Q: An arginine set between two prolines marks this site on the target, a cupin domain-containing protein from Actinomycetes.

The target sequence is: MSTQEIAKVAAADIEPNRRRGGELRVVLGPKTAGATTGFLGVLTMAPGDYVSEHYHPYSEEFLYVVRGTLLVRVDSEPVELAAGEGLLVPINARHSVRNTSDEPAEAVFHLCPLAPRPELGHVDTESLPRPDEAQPGVGASR

The starting 70-residue minibinder is: GLSEKEIKEIEKLFYEEVKKRKKEVKENGEPEISEERVERFLNHVKYVIKVYDLSLEEMKEYVKNFVGYL

The predicted pose of the binder on its target:
């Protein structure tokens, strides 16, 4: 009988990705923890931060606000989330995130199932604020 | 479902793809792939074989894509 090793990963050990705006850290996923069905991370947003519009063609996104408030647009419909509130972003739903407050915000995000290949996981529908920054590390490009 | 011979063929393909991926990781300067991650991935491939009614060709395609997450 094999014993599964317990994976513990600190967000502080993950370099933030700012490609779409905000600060995104994939904490638990295929690369960091050997996850096979999805990934989970933390989004940190300073006042005025904006995460550019995109969608996930194979995954649902579960978003939970830990601190502060965020304005999420899902297919252009505004949804305000305060600490302790969650939002399900359906497959193919275009969404963007903005911190319209004057205080920092923090949210946990989780996507499942995994796209068939890592590079198929996100489709941008808006110009990227930092197009030269690499994709967040969920898996390797092929 | 898949025959025992076909299941062995898929497992062989998995290890061939892992070997290619380990080579890519080394050439690209990416972190070394641990054997623990490889084992987790293999166990998931076995789960997919048992739970989903995929053809041999569909399983081969699945394996080739899935190894890209290593």
């Amino acid at each position: 009988m094999s014993t599964q090793e317990i994976a513990k990963v600190a967000a502080a050990d993950i370099e933030p990705n700012r490609r779409r705006g905000g600060e995104l850290r994939v904490v638990l996923g295929p690369k960091t923890a050997g996850a096979t069905t999805g990934f989970l991370g933390v989004l940190t947003m300073a006042p005025g931060d904006y995460v550019s519009e995109h969608y996930h063609p194979y995954s649902e996104e579960f978003l939970y606000v830990v601190r502060g408030t965020l304005l999420v647009r899902v297919d252009s419909e505004p949804v305000e989330l305060a600490a302790g509130e969650g939002l399900l972003v359906p497959i193919n739903a275009r969404h963007s995130v903005r911190n319209t407050s004057d205080e920092p915000a923090e949210a946990v995000f989780h996507l499942c199932p995994l796209a068939p290949r890592p590079e198929l996981g996100h489709v941008d529908t808006e110009s990227l604020p930092r197009p030269d920054e690499a994709q967040p590390g969920v898996g390797a490009s092929r | 479902g898949l025959s025992e011979k076909e299941i062995k063929e898929i497992e062989k393909l998995f290890y061939e793809e892992v070997k290619k991926r380990k080579k890519e990781v080394k050439e690209n300067g990416e972190p070394e792939i641990s054997e623990e991650r490889v084992e987790r991935f293999l166990n998931h491939v076995k789960y997919v074989i048992k739970v989903y009614d995929l053809s041999l060709e569909e399983m081969k395609e699945y394996v080739k894509n899935f190894v890209g997450y290593l």

How are mutations to the binder judged?

A: Every structure and outcome here is computed from models of the complex and its interface, not measured. Each candidate is compared with the parent, the best design so far.

Q: What do E36S and R40K do together in helix 2?

A: The candidate ranks higher and becomes the parent. Binder E36 lies against the like-charged target E5, while S36 only grazes it, which plausibly eases repulsion. K40 keeps the arginine's hydrogen bond to the target E5 backbone and adds one to the A33 backbone. Either mutation could be responsible.

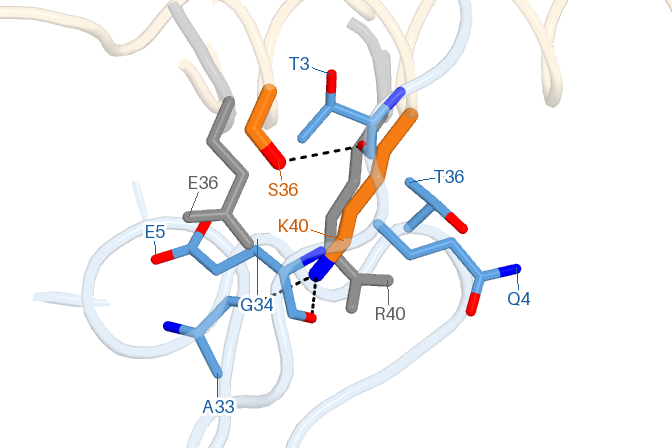
E36S and R40K near target E5 and A33, with old side chains gray, new ones orange and target residues blue. In every panel, a dashed line is a polar contact in that particular model; the text goes by what most predictions agree on, which may be fewer bonds.

Q: What about H44A in helix 2 with K64L in helix 3?

A: The pair is predicted to be severely damaging. The parent's H44 rests on target T36, and its K64 has no steady partner. The candidate cannot be placed reliably, so losing the T36 contact is only a plausible cause.

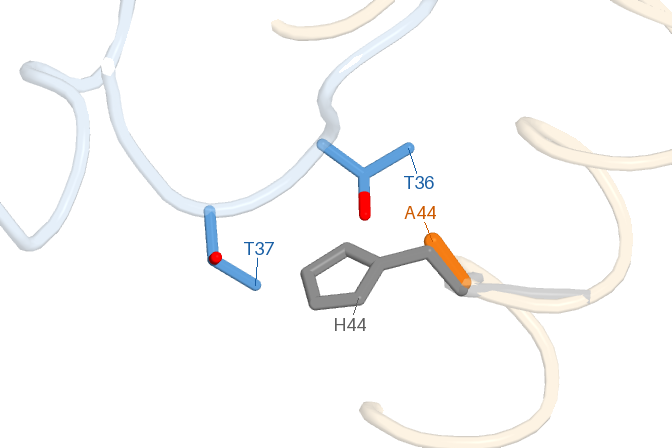
H44A, overlaid on the parent's pose, near target T36 and T37.

Q: And N65Q, in helix 3?

A: It is predicted to be tolerated, with no real change in rank, so the parent stays. Both amides lie against target P116 and R117. The longer glutamine adds a hydrogen bond to R117, to no evident benefit.

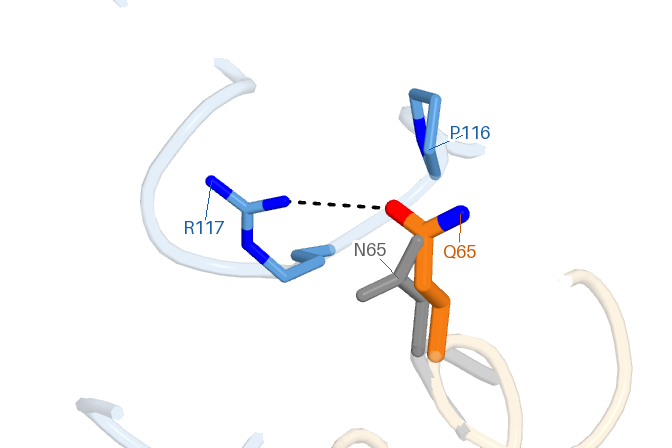
N65Q beside target P116 and R117.

Q: How does the loop mutation E30Q fare?

A: It ranks about level and is not kept. Binder E30 forms a salt bridge with target K31, which the neutral glutamine only brushes. That charge pair appears dispensable.

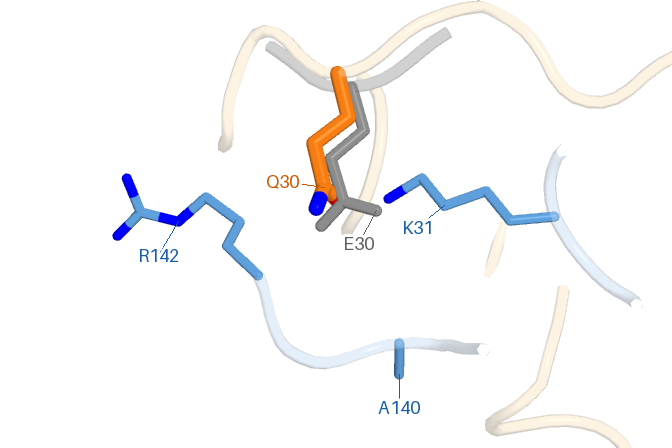
E30Q with target K31, A140 and R142.

Q: What happens with Y69M, in helix 3?

A: The calculation strongly disfavors it. Binder Y69 nestles among target P30, L114, A115, R117, P118 and V138, and hydrogen-bonds to the A115 backbone. With methionine, the model finds no dependable arrangement. A flexible chain probably cannot replace the broad ring and its polar tip.

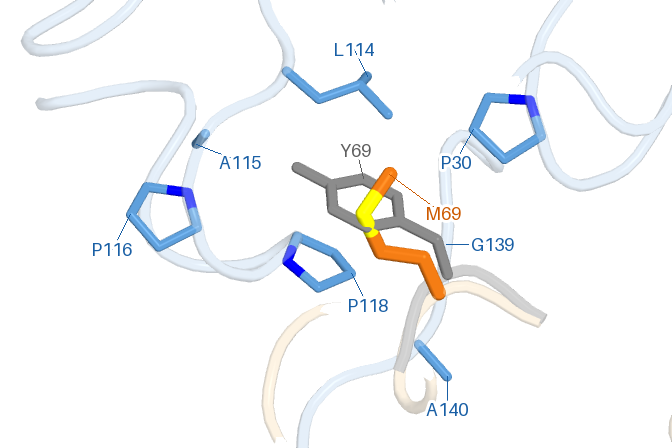
Y69M, superimposed on the parent's pose, among target P30, L114, A115 and P118.

Q: And R37H, in helix 2?

A: This candidate ranks far higher and is the new parent. Binder R37 hydrogen-bonds to the backbone of target K31 and T32 and leans on A33 and G34. Histidine keeps that packing but bonds to the G34 backbone instead, so a compact polar ring may fit this stretch better. Binder K40 also gains contact with target G34, and binder Y69 a hydrogen bond to the target R117 backbone.

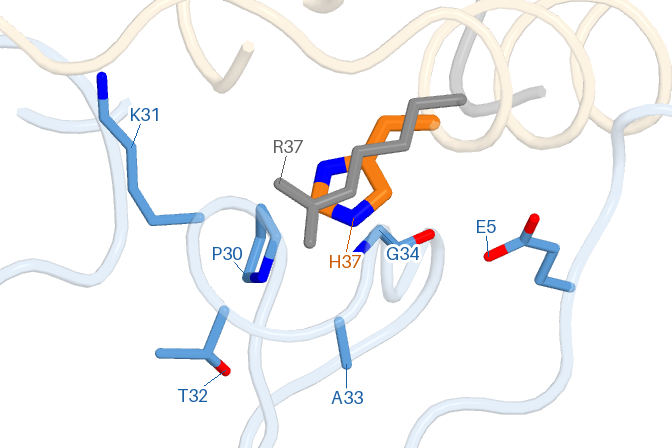
R37H along target K31, T32, A33 and G34.

Q: What does Y69M do in this parent?

A: By the model, the candidate is again far less likely to bind. The parent's tyrosine occupies the same pocket, now bonding to the backbone of target A115 and R117, while the methionine version has no trustworthy placement. H37 apparently cannot compensate.

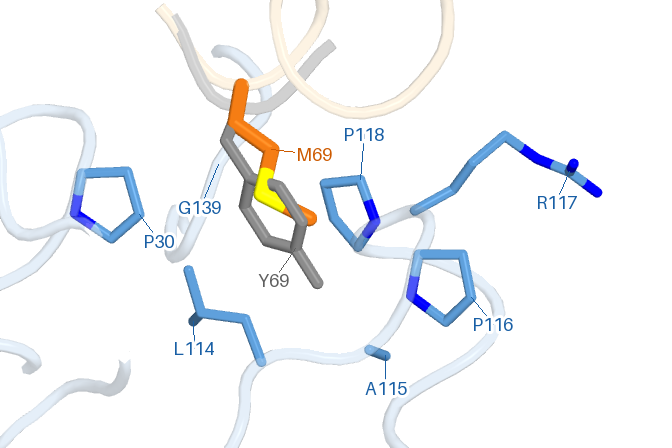
Y69M amid target P30, L114, A115, R117 and P118.

Q: How about F41L, in helix 2?

A: It ranks far lower. Binder F41 covers target G34 and T36, whereas leucine retains only T36, and binder Y69 loses its bond to the target R117 backbone. Glycine leaves the main chain exposed, and a flat ring probably covers it better than a branched side chain.

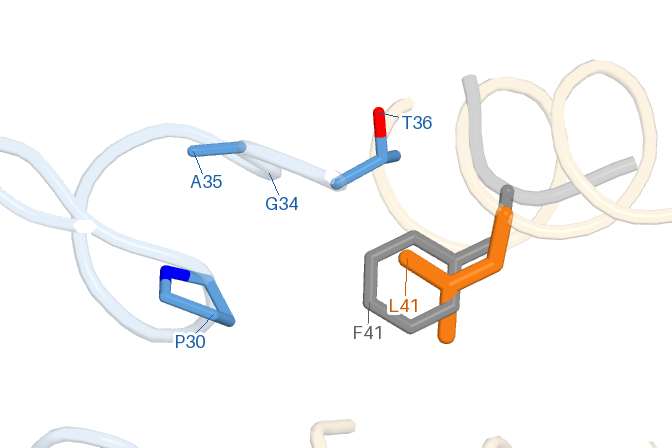
F41L beside target G34, A35 and T36.

Q: What comes of S36E with N65D?

A: The calculation disfavors the pair. Binder D65 keeps the asparagine's contact with target R117 and adds a salt bridge. However, E36 gives up the serine's hydrogen bond to the target E5 backbone and puts like charges together again. That cost may outweigh the bridge, though neither mutation is isolated.

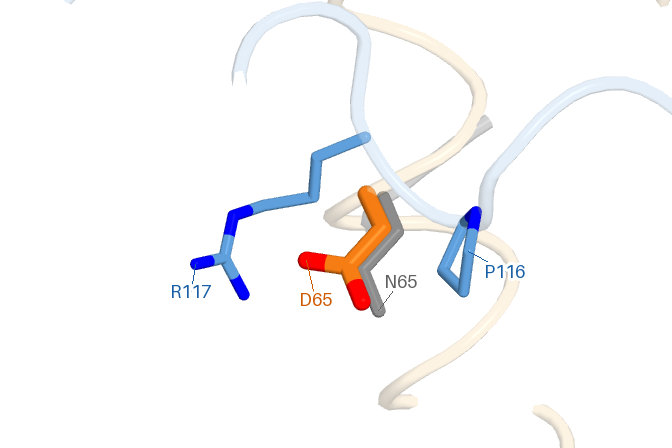
N65D next to target P116 and R117.

Q: And F41I with Y69F?

A: Together they are predicted to be highly damaging, with no credible docking. Isoleucine removes the ring over target G34 and T36, and phenylalanine removes the hydroxyl available to the target backbone around A115. Either loss could matter, so this does not establish that the hydroxyl is essential.

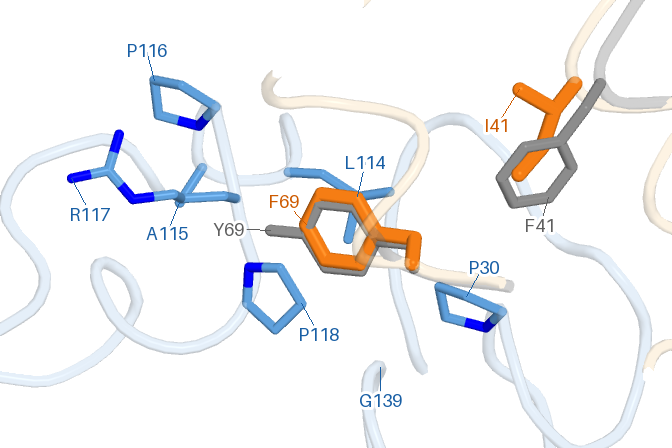
F41I and Y69F, with target P30, L114, A115 and R117.

Q: What about E39T and H44R, both in helix 2?

A: They are predicted to be advantageous, and both carry forward. Binder E39 hydrogen-bonds to target S2 and the T3 backbone, while T39 simply rests on S2. Binder R44 keeps the histidine's contact with target T36 and extends to T37. The longer reach may help, but its share is unknown.

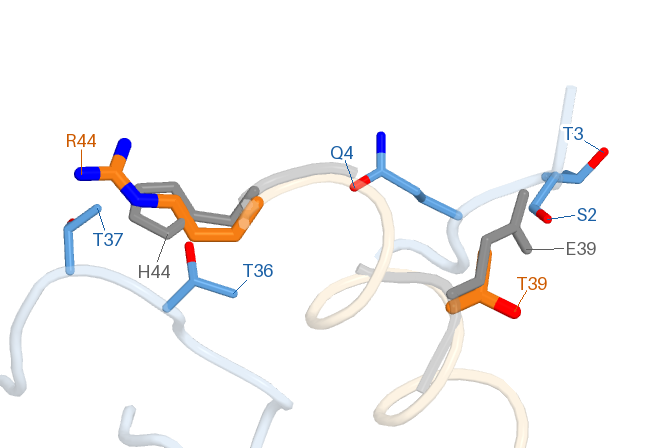
E39T and H44R with target S2, T3, T36 and T37.

Q: How do K23E in helix 1 and G68L in helix 3 fare?

A: The candidate ranks higher and takes over as parent. Binder position 23 makes no lasting target contact with either side chain. G68 hardly reaches target P118, whereas leucine lies against both R117 and P118. Added nonpolar contact is the likelier explanation, although the charge reversal could contribute.

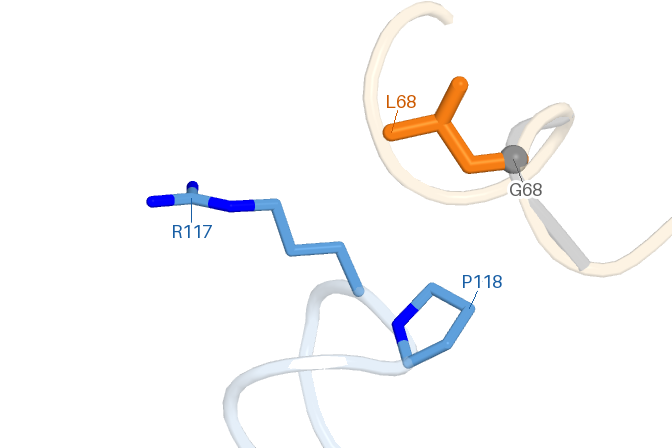
G68L beside target R117 and P118.

Q: What does Y69K do?

A: It makes binding far less likely, by the model. Tyrosine sits among target P30, L114, A115, R117 and P118, and with lysine the complex has no well-defined geometry. A slender, charged chain presumably suits this largely nonpolar pocket poorly.

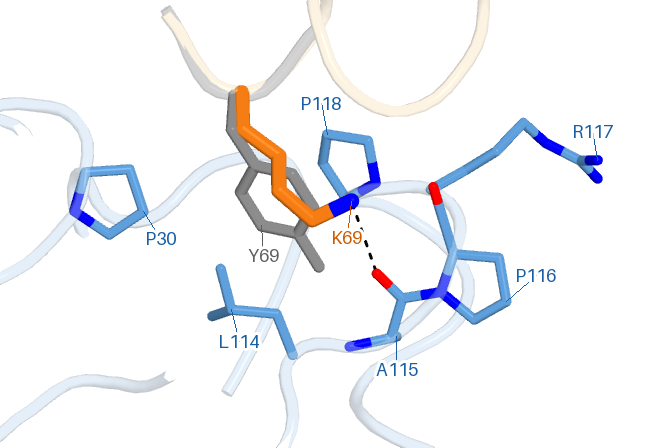
Y69K among target P30, L114, A115 and P118.

Q: And F41L combined with L68F?

A: This candidate ranks lower. Binder L41 again keeps target T36 and loses G34. F68 keeps target P118, trades R117 for R142, and forms a main-chain hydrogen bond with A140. F41L is the natural suspect given its earlier result, but the effect of L68F remains unresolved.

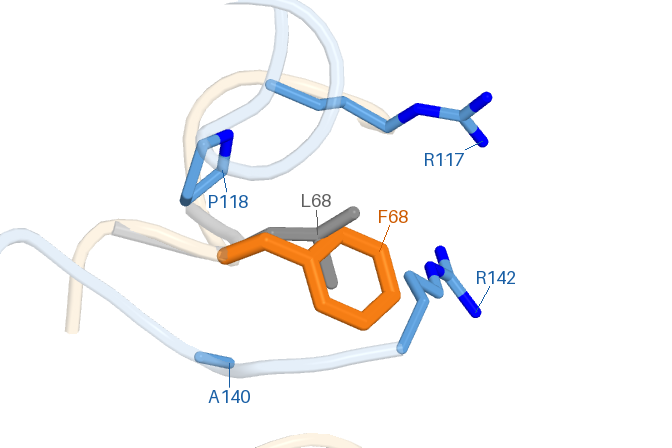
L68F with target R117, P118, A140 and R142.

Q: What about H37L?

A: The mutation is predicted to be damaging. Leucine touches target K31 and G34 but lacks the histidine's contact with A33 and hydrogen bond to the G34 backbone. Since arginine bonds elsewhere and also ranks below histidine, the placement of that bond may be what counts.

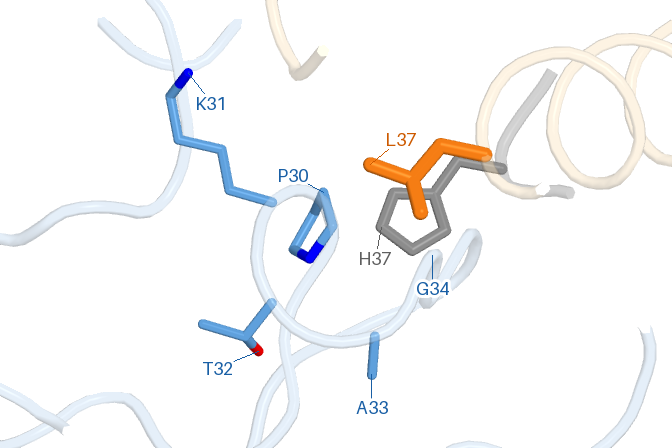
H37L along target K31, A33 and G34.

Q: How does N65R with Y69L turn out?

A: The calculation heavily disfavors it. In the parent, N65 touches target R117 and Y69 fills the neighboring pocket; the candidate's position is too uncertain to assign contacts. Losing tyrosine fits the earlier results, though placing arginine near target R117 could also hurt.

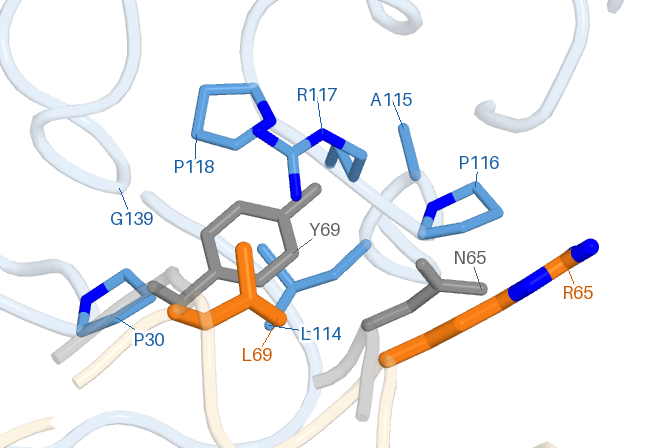
N65R and Y69L near target P30, L114, P116 and R117.

Q: Which design comes out best overall?

A: The one carrying K23E, E36S, R37H, E39T, R40K, H44R and G68L. It ranks far higher than the start, and its interface is predicted with confidence.

Its sequence is: GLSEKEIKEIEKLFYEEVKKRKEEVKENGEPEISESHVTKFLNRVKYVIKVYDLSLEEMKEYVKNFVLYL

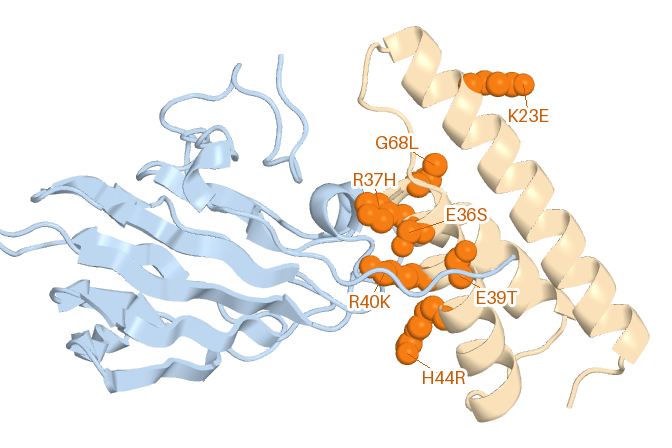
The final complex, with the target pale blue, the binder pale orange and side chains that differ from the start as orange spheres.

Q: So what does this target want from a binder?

A: The predictions favor aromatic anchors: tyrosine at binder position 69, in the pocket formed by target P30, L114, A115, R117 and P118, and phenylalanine at 41, over target G34 and T36. They also favor histidine at 37, bonding to the target G34 backbone.

With support only from paired mutations, they favor a small neutral residue at binder position 36, threonine at 39, lysine at 40, arginine at 44 and leucine at 68. The salt bridge from position 30 and an extra hydrogen bond from 65 appear to matter little. The predictions argue against nonaromatic replacements at 41 or 69, leucine at 37, and probably a negative charge at 36, facing target E5.